# Shaping a minibinder against a Mut7-C RNAse domain

The starting design is a helical minibinder of 92 residues that lays its third helix across a bacterial Mut7-C RNAse domain-containing protein, with its first helix alongside.

Target sequence: MENSVADTKIRFIADEMLGKLAKWLRILGYDTIYYREKGDNGLIQRALDENRIILTRDTKLSERKLARKCLLIKSENFWKQFEQVIKELDLDIKNKLFTRCLVCNSELIYVEKESIKEQVPEYTYQNQTNFYKCPNCERIYWAGTHRESMADLINKW

Starting binder sequence: MSESEKRALFQEALAEARAIYKLLKELLATGDIDDSDRKILSQVLALFEEIDKDVFNEDSDRLFEVWEILEDLQETYVNIKRKLLRRRRRRQ

The two are predicted to dock like this:
Amino acid sequence: MENSVADTKIRFIADEMLGKLAKWLRILGYDTIYYREKGDNGLIQRALDENRIILTRDTKLSERKLARKCLLIKSENFWKQFEQVIKELDLDIKNKLFTRCLVCNSELIYVEKESIKEQVPEYTYQNQTNFYKCPNCERIYWAGTHRESMADLINKW
Amino acid sequence: MSESEKRALFQEALAEARAIYKLLKELLATGDIDDSDRKILSQVLALFEEIDKDVFNEDSDRLFEVWEILEDLQETYVNIKRKLLRRRRRRQ
Repeated sequence: MENSVADTKIRFIADEMLGKLAKWLRILGYDTIYYREKGDNGLIQRALDENRIILTRDTKLSERKLARKCLLIKSENFWKQFEQVIKELDLDIKNKLFTRCLVCNSELIYVEKESIKEQVPEYTYQNQTNFYKCPNCERIYWAGTHRESMADLINKW
Repeated sequence: MSESEKRALFQEALAEARAIYKLLKELLATGDIDDSDRKILSQVLALFEEIDKDVFNEDSDRLFEVWEILEDLQETYVNIKRKLLRRRRRRQ
């Protein structure tokens, strides 16, 4: 039985044409499925089952009656796609940054620096304090210079 | 965001990517890497080499492209090093 804390967050499912958008929504910290299976019916069913907003550029998909929560992505340009989703859904762009695995969509966990020694470049190990790990796929993340720059860019929005 | 700010971020990300690219090239040349990982590594390196050839293209989409390849380079490094460390421990 699901407890009352489920469904307190906006969740997404993006079709196969929106892989970059899905990745960047994960960067913002949103649970986002990048759906690459065959057939629109499977995508719609998963969206219904998991209470996800469908992100698509396919007008016919967006017009399906069962696609009840759907956002039709208007532009081919990534920046405009990202801006559209953020603005139309009034997304929190500041407080959940970098909390989610970009590949497998799991929430990241803090790990002690010593536990990942030799798994990252030596210059990274020496210069970075905080490391995070995906508990599903074991990818290691850290706040390098580029992630600091991403955060600064996003915070100016 | 100004053009000069985007250019600065692009150069910063490119410098970071070049550093880890060099480590990955060394790892490809000297590492005991299985065939599937070697193929993935070669593909990621080739993608970065294409981006690195066109350093004067300052399109805003290029910044995200460099950031994405940097994430891919870092992830590839971590994955391969983890596997190499686990193999060495099992053989001891």

Early in helix 3, binder Phe64 and Trp67 meet a nonpolar patch that includes target Trp24, Trp79, Met150 and Leu153. The middle of the helix passes target Arg139 to Trp142, and its arginine-rich end reaches target Glu118 and Glu138. Helix 1 touches the target around Pro121 and His146.

Every structure and outcome here is a computed prediction, not a laboratory measurement. Swaps always name binder residues, and each variant is built on, and compared with, the best design so far.

## Along helix 3 and beside target His146

L85R replaces a leucine near the end of helix 3 that rests against target Glu118 and Gln119. The variant underperforms the starting design in silico and is dropped. Binder Arg85 touches only Gln119. Although an arginine could pair with Glu118, no salt bridge appears, so the swap seems to give up packing for nothing in return.

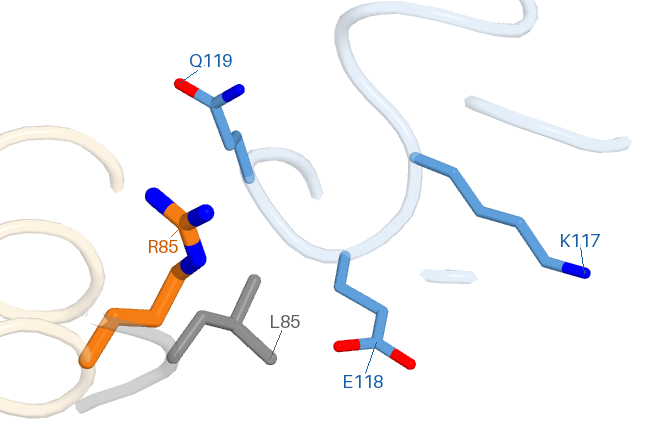
L85R beside target Lys117, Glu118 and Gln119, with the old side chain in gray, the new one in orange and target residues in blue. Here and below, any dashes link polar atoms that lie close in one sampled model; some don't hold up in repeat predictions, and the text doesn't count them.

E16K/L70V changes two neighbors of target His146: binder Glu16 hydrogen-bonds to it from helix 1, and Leu70 leans on it from helix 3. In silico, the pair underperforms by a wide margin and is discarded. Both new residues touch the histidine, but Lys16 hydrogen-bonds to target Thr145 instead, and binder Leu85 loses target Gln119. The charge reversal, the shorter valine or both may be responsible.

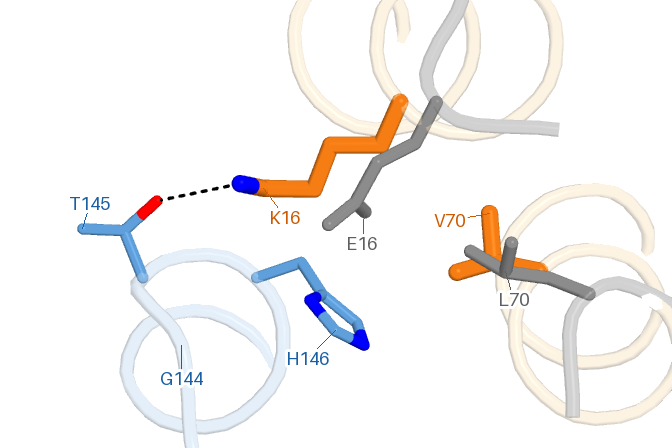
E16K/L70V near target Gly144, Thr145 and His146.

In E68M/Y77L, the outgoing helix 3 glutamate lies against target Lys20, and the tyrosine covers target Val120 and Pro121. This variant greatly underperforms in silico, so the starting design stays. The binder cannot be placed reliably, which leaves no new contacts to explain the result or to separate the swaps.

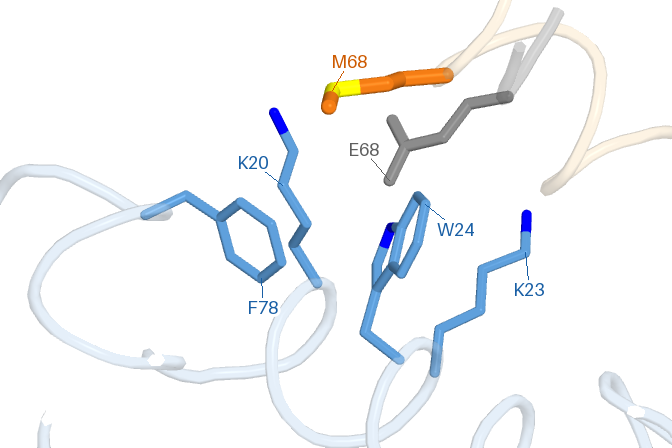
E68M, with the variant laid onto the earlier design's pose, near target Lys20, Lys23, Trp24 and Phe78.

## The middle of helix 3

E71M/E75A removes two acidic side chains a turn apart. Binder Glu71 hydrogen-bonds to target His146 and forms a salt bridge with Arg147, while binder Glu75 pairs with target Arg139. The variant outperforms the starting design in silico, and both swaps are carried forward.

Met71 settles among target Trp24, Ile27, Phe98 and Leu102, whereas Ala75 only grazes Arg139. Elsewhere, binder Phe64 gains target Ile154. Target His146 picks up a contact from binder Glu12 and a hydrogen bond from Trp67, but loses Leu70. Burying a flexible nonpolar chain in a hydrophobic pocket is plausibly worth more than the lost salt bridges, though neither swap is tested alone.

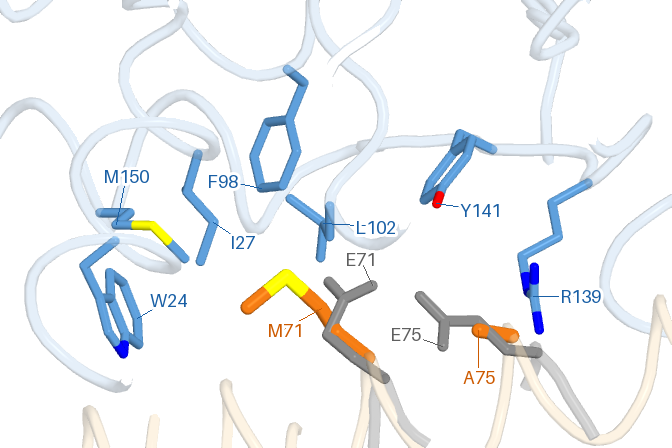
E71M/E75A among target Trp24, Ile27, Phe98, Leu102, Arg139, Tyr141 and Met150.

Q74L/R88N alters a glutamine that lies on target Trp142 and an arginine, at the far end of the helix, that pairs with target Glu118. The result underperforms heavily in silico and is not kept. Leu74 still meets Trp142, but Asn88 finds no lasting partner, and binder Glu12 and Val78 lose target His146 and Arg139, respectively. The cost could lie in the missing salt bridge or in the loss of a polar group at position 74.

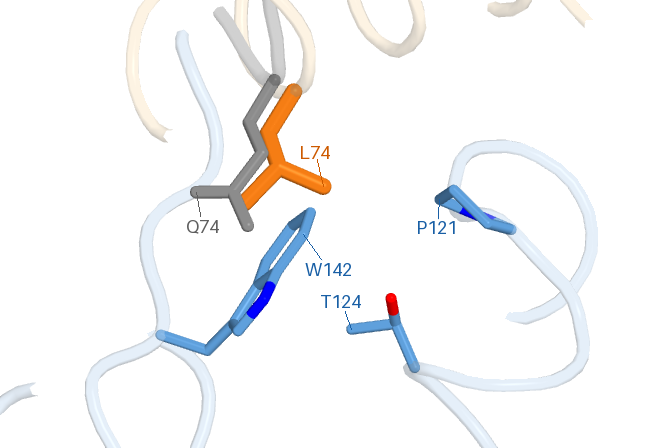
Q74L beside target Pro121, Thr124 and Trp142.

## The hydrophobic surface around target Leu153 and Trp24

S60A removes the hydroxyl from a serine early in helix 3 that just brushes target Leu153. In silico it performs on a par with the best design so far, which keeps its serine. Ala60 makes the same glancing contact, suggesting that the hydroxyl contributes little.

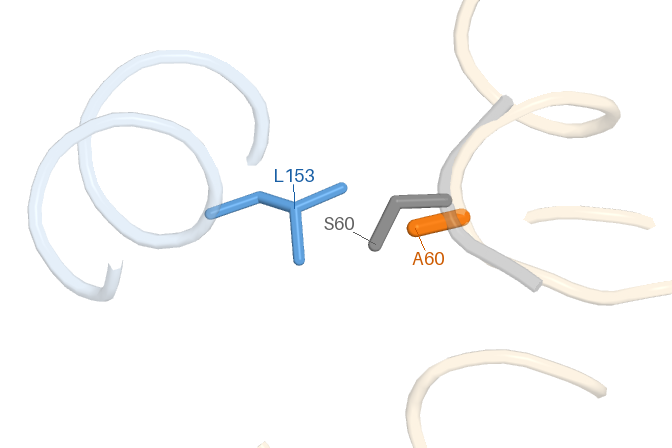
S60A next to target Leu153.

F64I/K81N touches two separate stretches of helix 3. Binder Phe64 nestles among target Trp24, Trp79, Leu153, Ile154 and Trp157, and binder Lys81 runs along target Glu118 and Gln119. The combination underperforms in silico and is set aside. Ile64 retains those partners except Ile154, while Asn81 hydrogen-bonds to the backbone of Glu118 and Gln119. Isoleucine may fill the aromatic hollow less fully than a ring does, but removing a positive charge near Glu118 could also matter.

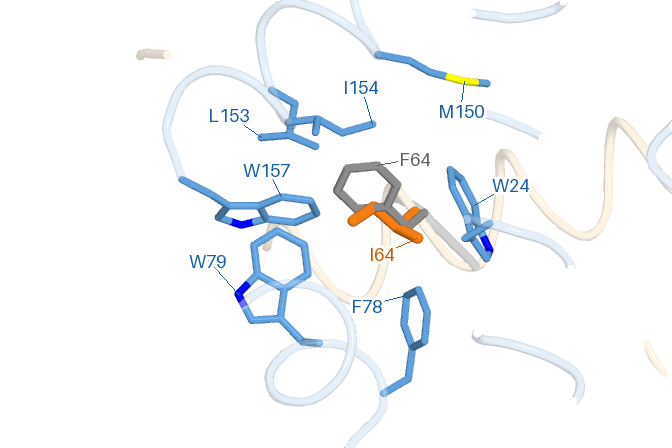
F64I among target Trp24, Phe78, Trp79, Met150, Leu153, Ile154 and Trp157.

M71R/Q74L exchanges the methionine lodged among target Trp24, Ile27, Phe98 and Leu102, together with the glutamine on target Trp142. It underperforms sharply in silico, and neither swap is retained. No dependable pose emerges, so contacts offer no explanation. A charge would probably be costly in that nonpolar pocket, yet Q74L also appears in an earlier poor variant and may share the blame.

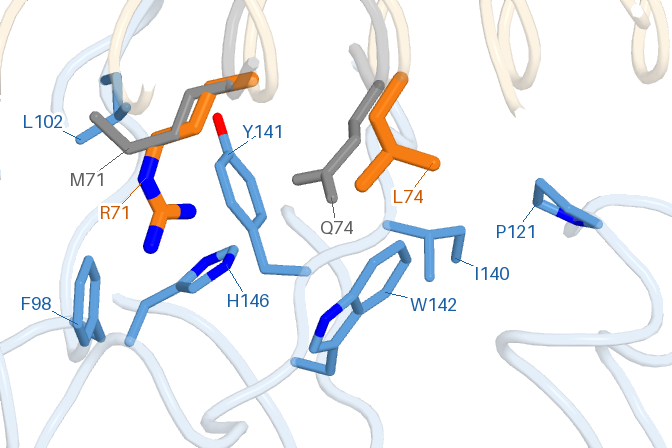
M71R/Q74L with target Phe98, Leu102, Pro121, Ile140, Tyr141, Trp142 and His146.

## Helix 1

A15K puts a long, charged side chain in place of an alanine that has no consistent contact with the target. Performance in silico is essentially unchanged, and the alanine stays. Lys15 does not engage the target either, so this position probably lies outside the interface.

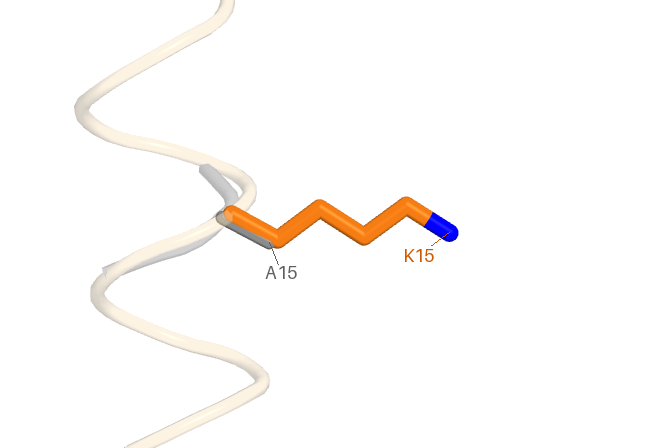
A15K, with no target residue close enough to be drawn.

E12I/E16A replaces two glutamates at target His146: binder Glu12 rests against it and Glu16 hydrogen-bonds to it. By a large margin, the variant underperforms in silico and is dropped. Ile12 keeps its contact, but Ala16 hardly reaches the histidine. Binder Leu70 regains His146, binder Arg82 gains target Gln119 and a salt bridge to Glu138, and binder Val78 loses target Arg139. Both variants that remove Glu16 fare much worse, which points to its hydrogen bond or charge, although each carries a second swap.

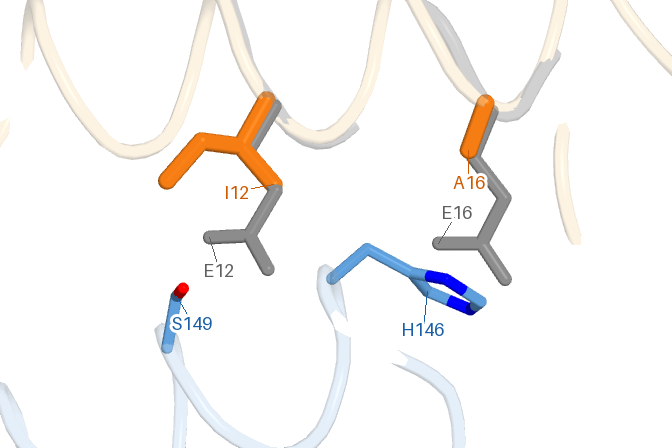
E12I/E16A, with the old binder laid onto the new pose, beside target His146 and Ser149.

## The target strand from Glu138 to Tyr141

D72N/R82F changes a helix 3 aspartate that forms a salt bridge with target Lys23 and an arginine that lies against target Glu138. This pair underperforms in silico, leaving the best design so far in place. Asn72 holds Lys23 by a hydrogen bond, and Phe82 still touches Glu138. Binder Glu68 also loses its salt bridge to Lys23, and Met71 slips away from target Leu102. Poorer charge matching at either site is a likely cause.

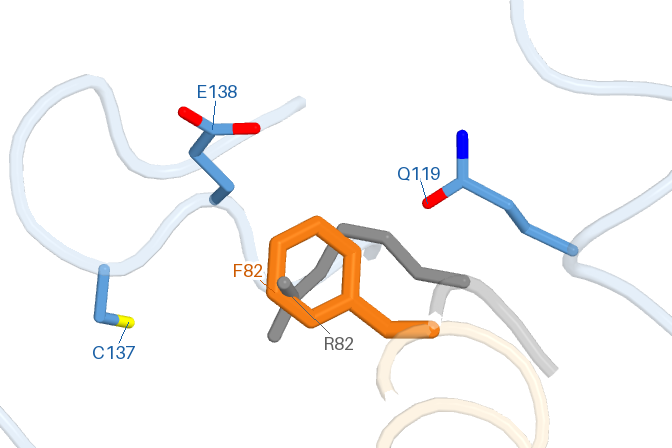
R82F near target Gln119, Cys137 and Glu138.

V78S puts a small polar residue where a helix 3 valine sits against target Arg139, Ile140 and Trp142. In silico, this single swap outperforms the best design so far, and it joins E71M/E75A.

Ser78 touches Ile140 and hydrogen-bonds to its backbone. Binder Gln74 now bonds to the backbone of target Trp142, Ala75 reaches target Tyr141, and Met71 trades target Trp24 for Ala143. Binder Glu12 and Leu85 let go of target His146 and Gln119, respectively. The smaller side chain probably lets the helix sit closer to the strand, where exposed backbone groups suit a polar partner.

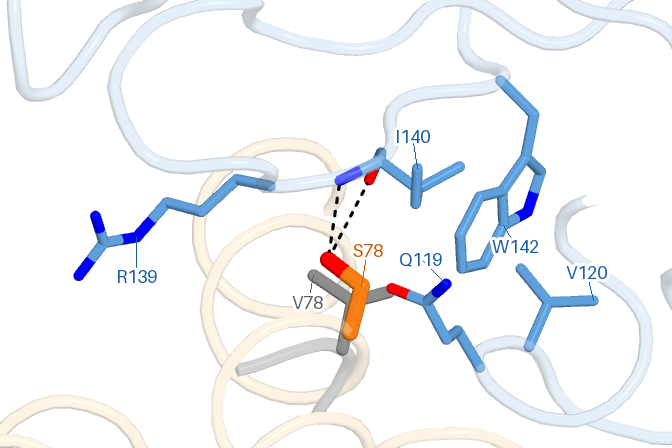
V78S with target Gln119, Val120, Arg139, Ile140 and Trp142.

## Target Tyr123 and the helix bearing His146

A19L enlarges a helix 1 alanine that, at this stage, makes no steady contact with the target. The variant comes out about level in silico and is not adopted. Leu19 reaches target Tyr123, and binder Lys6 gains target Leu153. These added contacts may be too peripheral to matter.

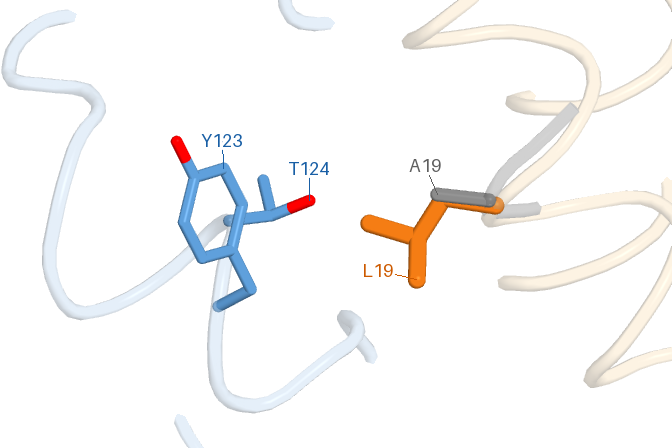
A19L beside target Tyr123 and Thr124.

L9D introduces an acid where a helix 1 leucine leans on target Ser149. It neither outperforms nor underperforms in silico, so the leucine remains. Asp9 touches and hydrogen-bonds to target His146 and Ser149, but binder Trp67 loses its own bond to His146, and binder Met1 leaves target Leu153. The gains and losses plausibly cancel.

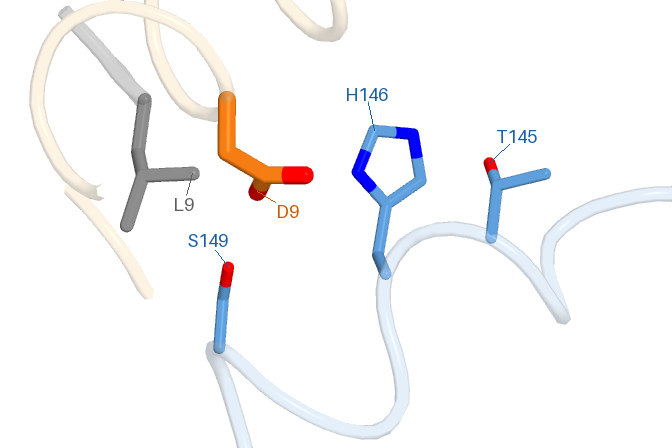
L9D near target Thr145, His146 and Ser149.

W67F shrinks a helix 3 tryptophan that hydrogen-bonds to target His146 and spreads over it, Ser149, Met150 and Leu153. The variant roughly matches the best design so far in silico and is not carried forward. Phe67 contacts only His146 and Met150, without the hydrogen bond. An aromatic ring against those residues may supply most of what this position needs.

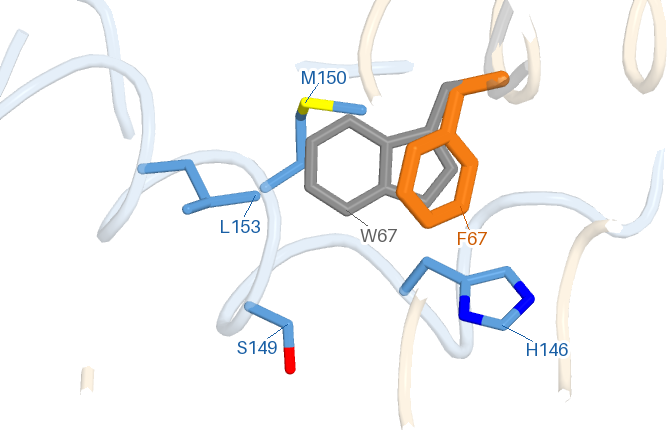
W67F with target His146, Ser149, Met150 and Leu153.

## The interface as a whole

The best design overall carries E71M/E75A/V78S. It far outperforms the starting design in silico, and its interface is predicted with confidence.

Final binder sequence: MSESEKRALFQEALAEARAIYKLLKELLATGDIDDSDRKILSQVLALFEEIDKDVFNEDSDRLFEVWEILMDLQATYSNIKRKLLRRRRRRQ

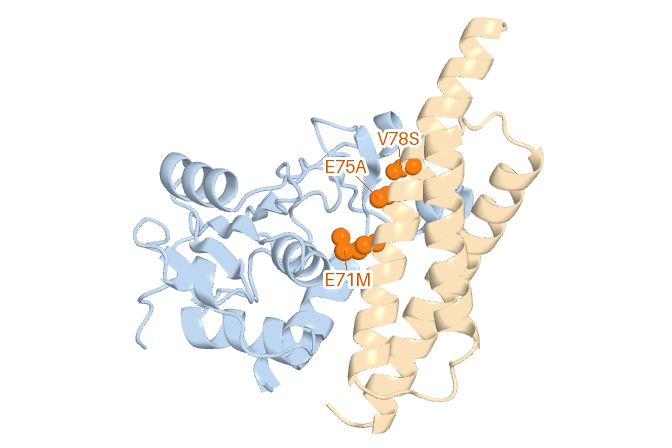
The final complex, with the target in pale blue, the binder in pale orange and the side chains changed by E71M/E75A/V78S as orange spheres.

The predictions favor a binder whose third helix changes chemistry along its length. Toward the target's hydrophobic surface, they favor phenylalanine at binder position 64, an aromatic ring at 67 and methionine at 71. Along the target strand they favor small residues, with alanine at 75 and serine at 78, beside a Gln74 that can bond to the target backbone. Of the retained swaps, only V78S shows its benefit in isolation.

Around this core, the favored design matches charges: binder Glu68 and Asp72 face target Lys23, and the basic end of the helix faces target Glu118 and Glu138. Binder Tyr77 and Leu85 add packing, and Glu16 holds target His146. Binder positions 9, 15, 19 and 60 tolerate the swaps tried without gaining from them.

The predictions argue against arginine at 85. On the less certain evidence of paired swaps, they also discourage arginine at 71, leucine at 74, replacing Glu16, removing the rings at 64 and 77, and neutralizing the residues that meet the target's charges.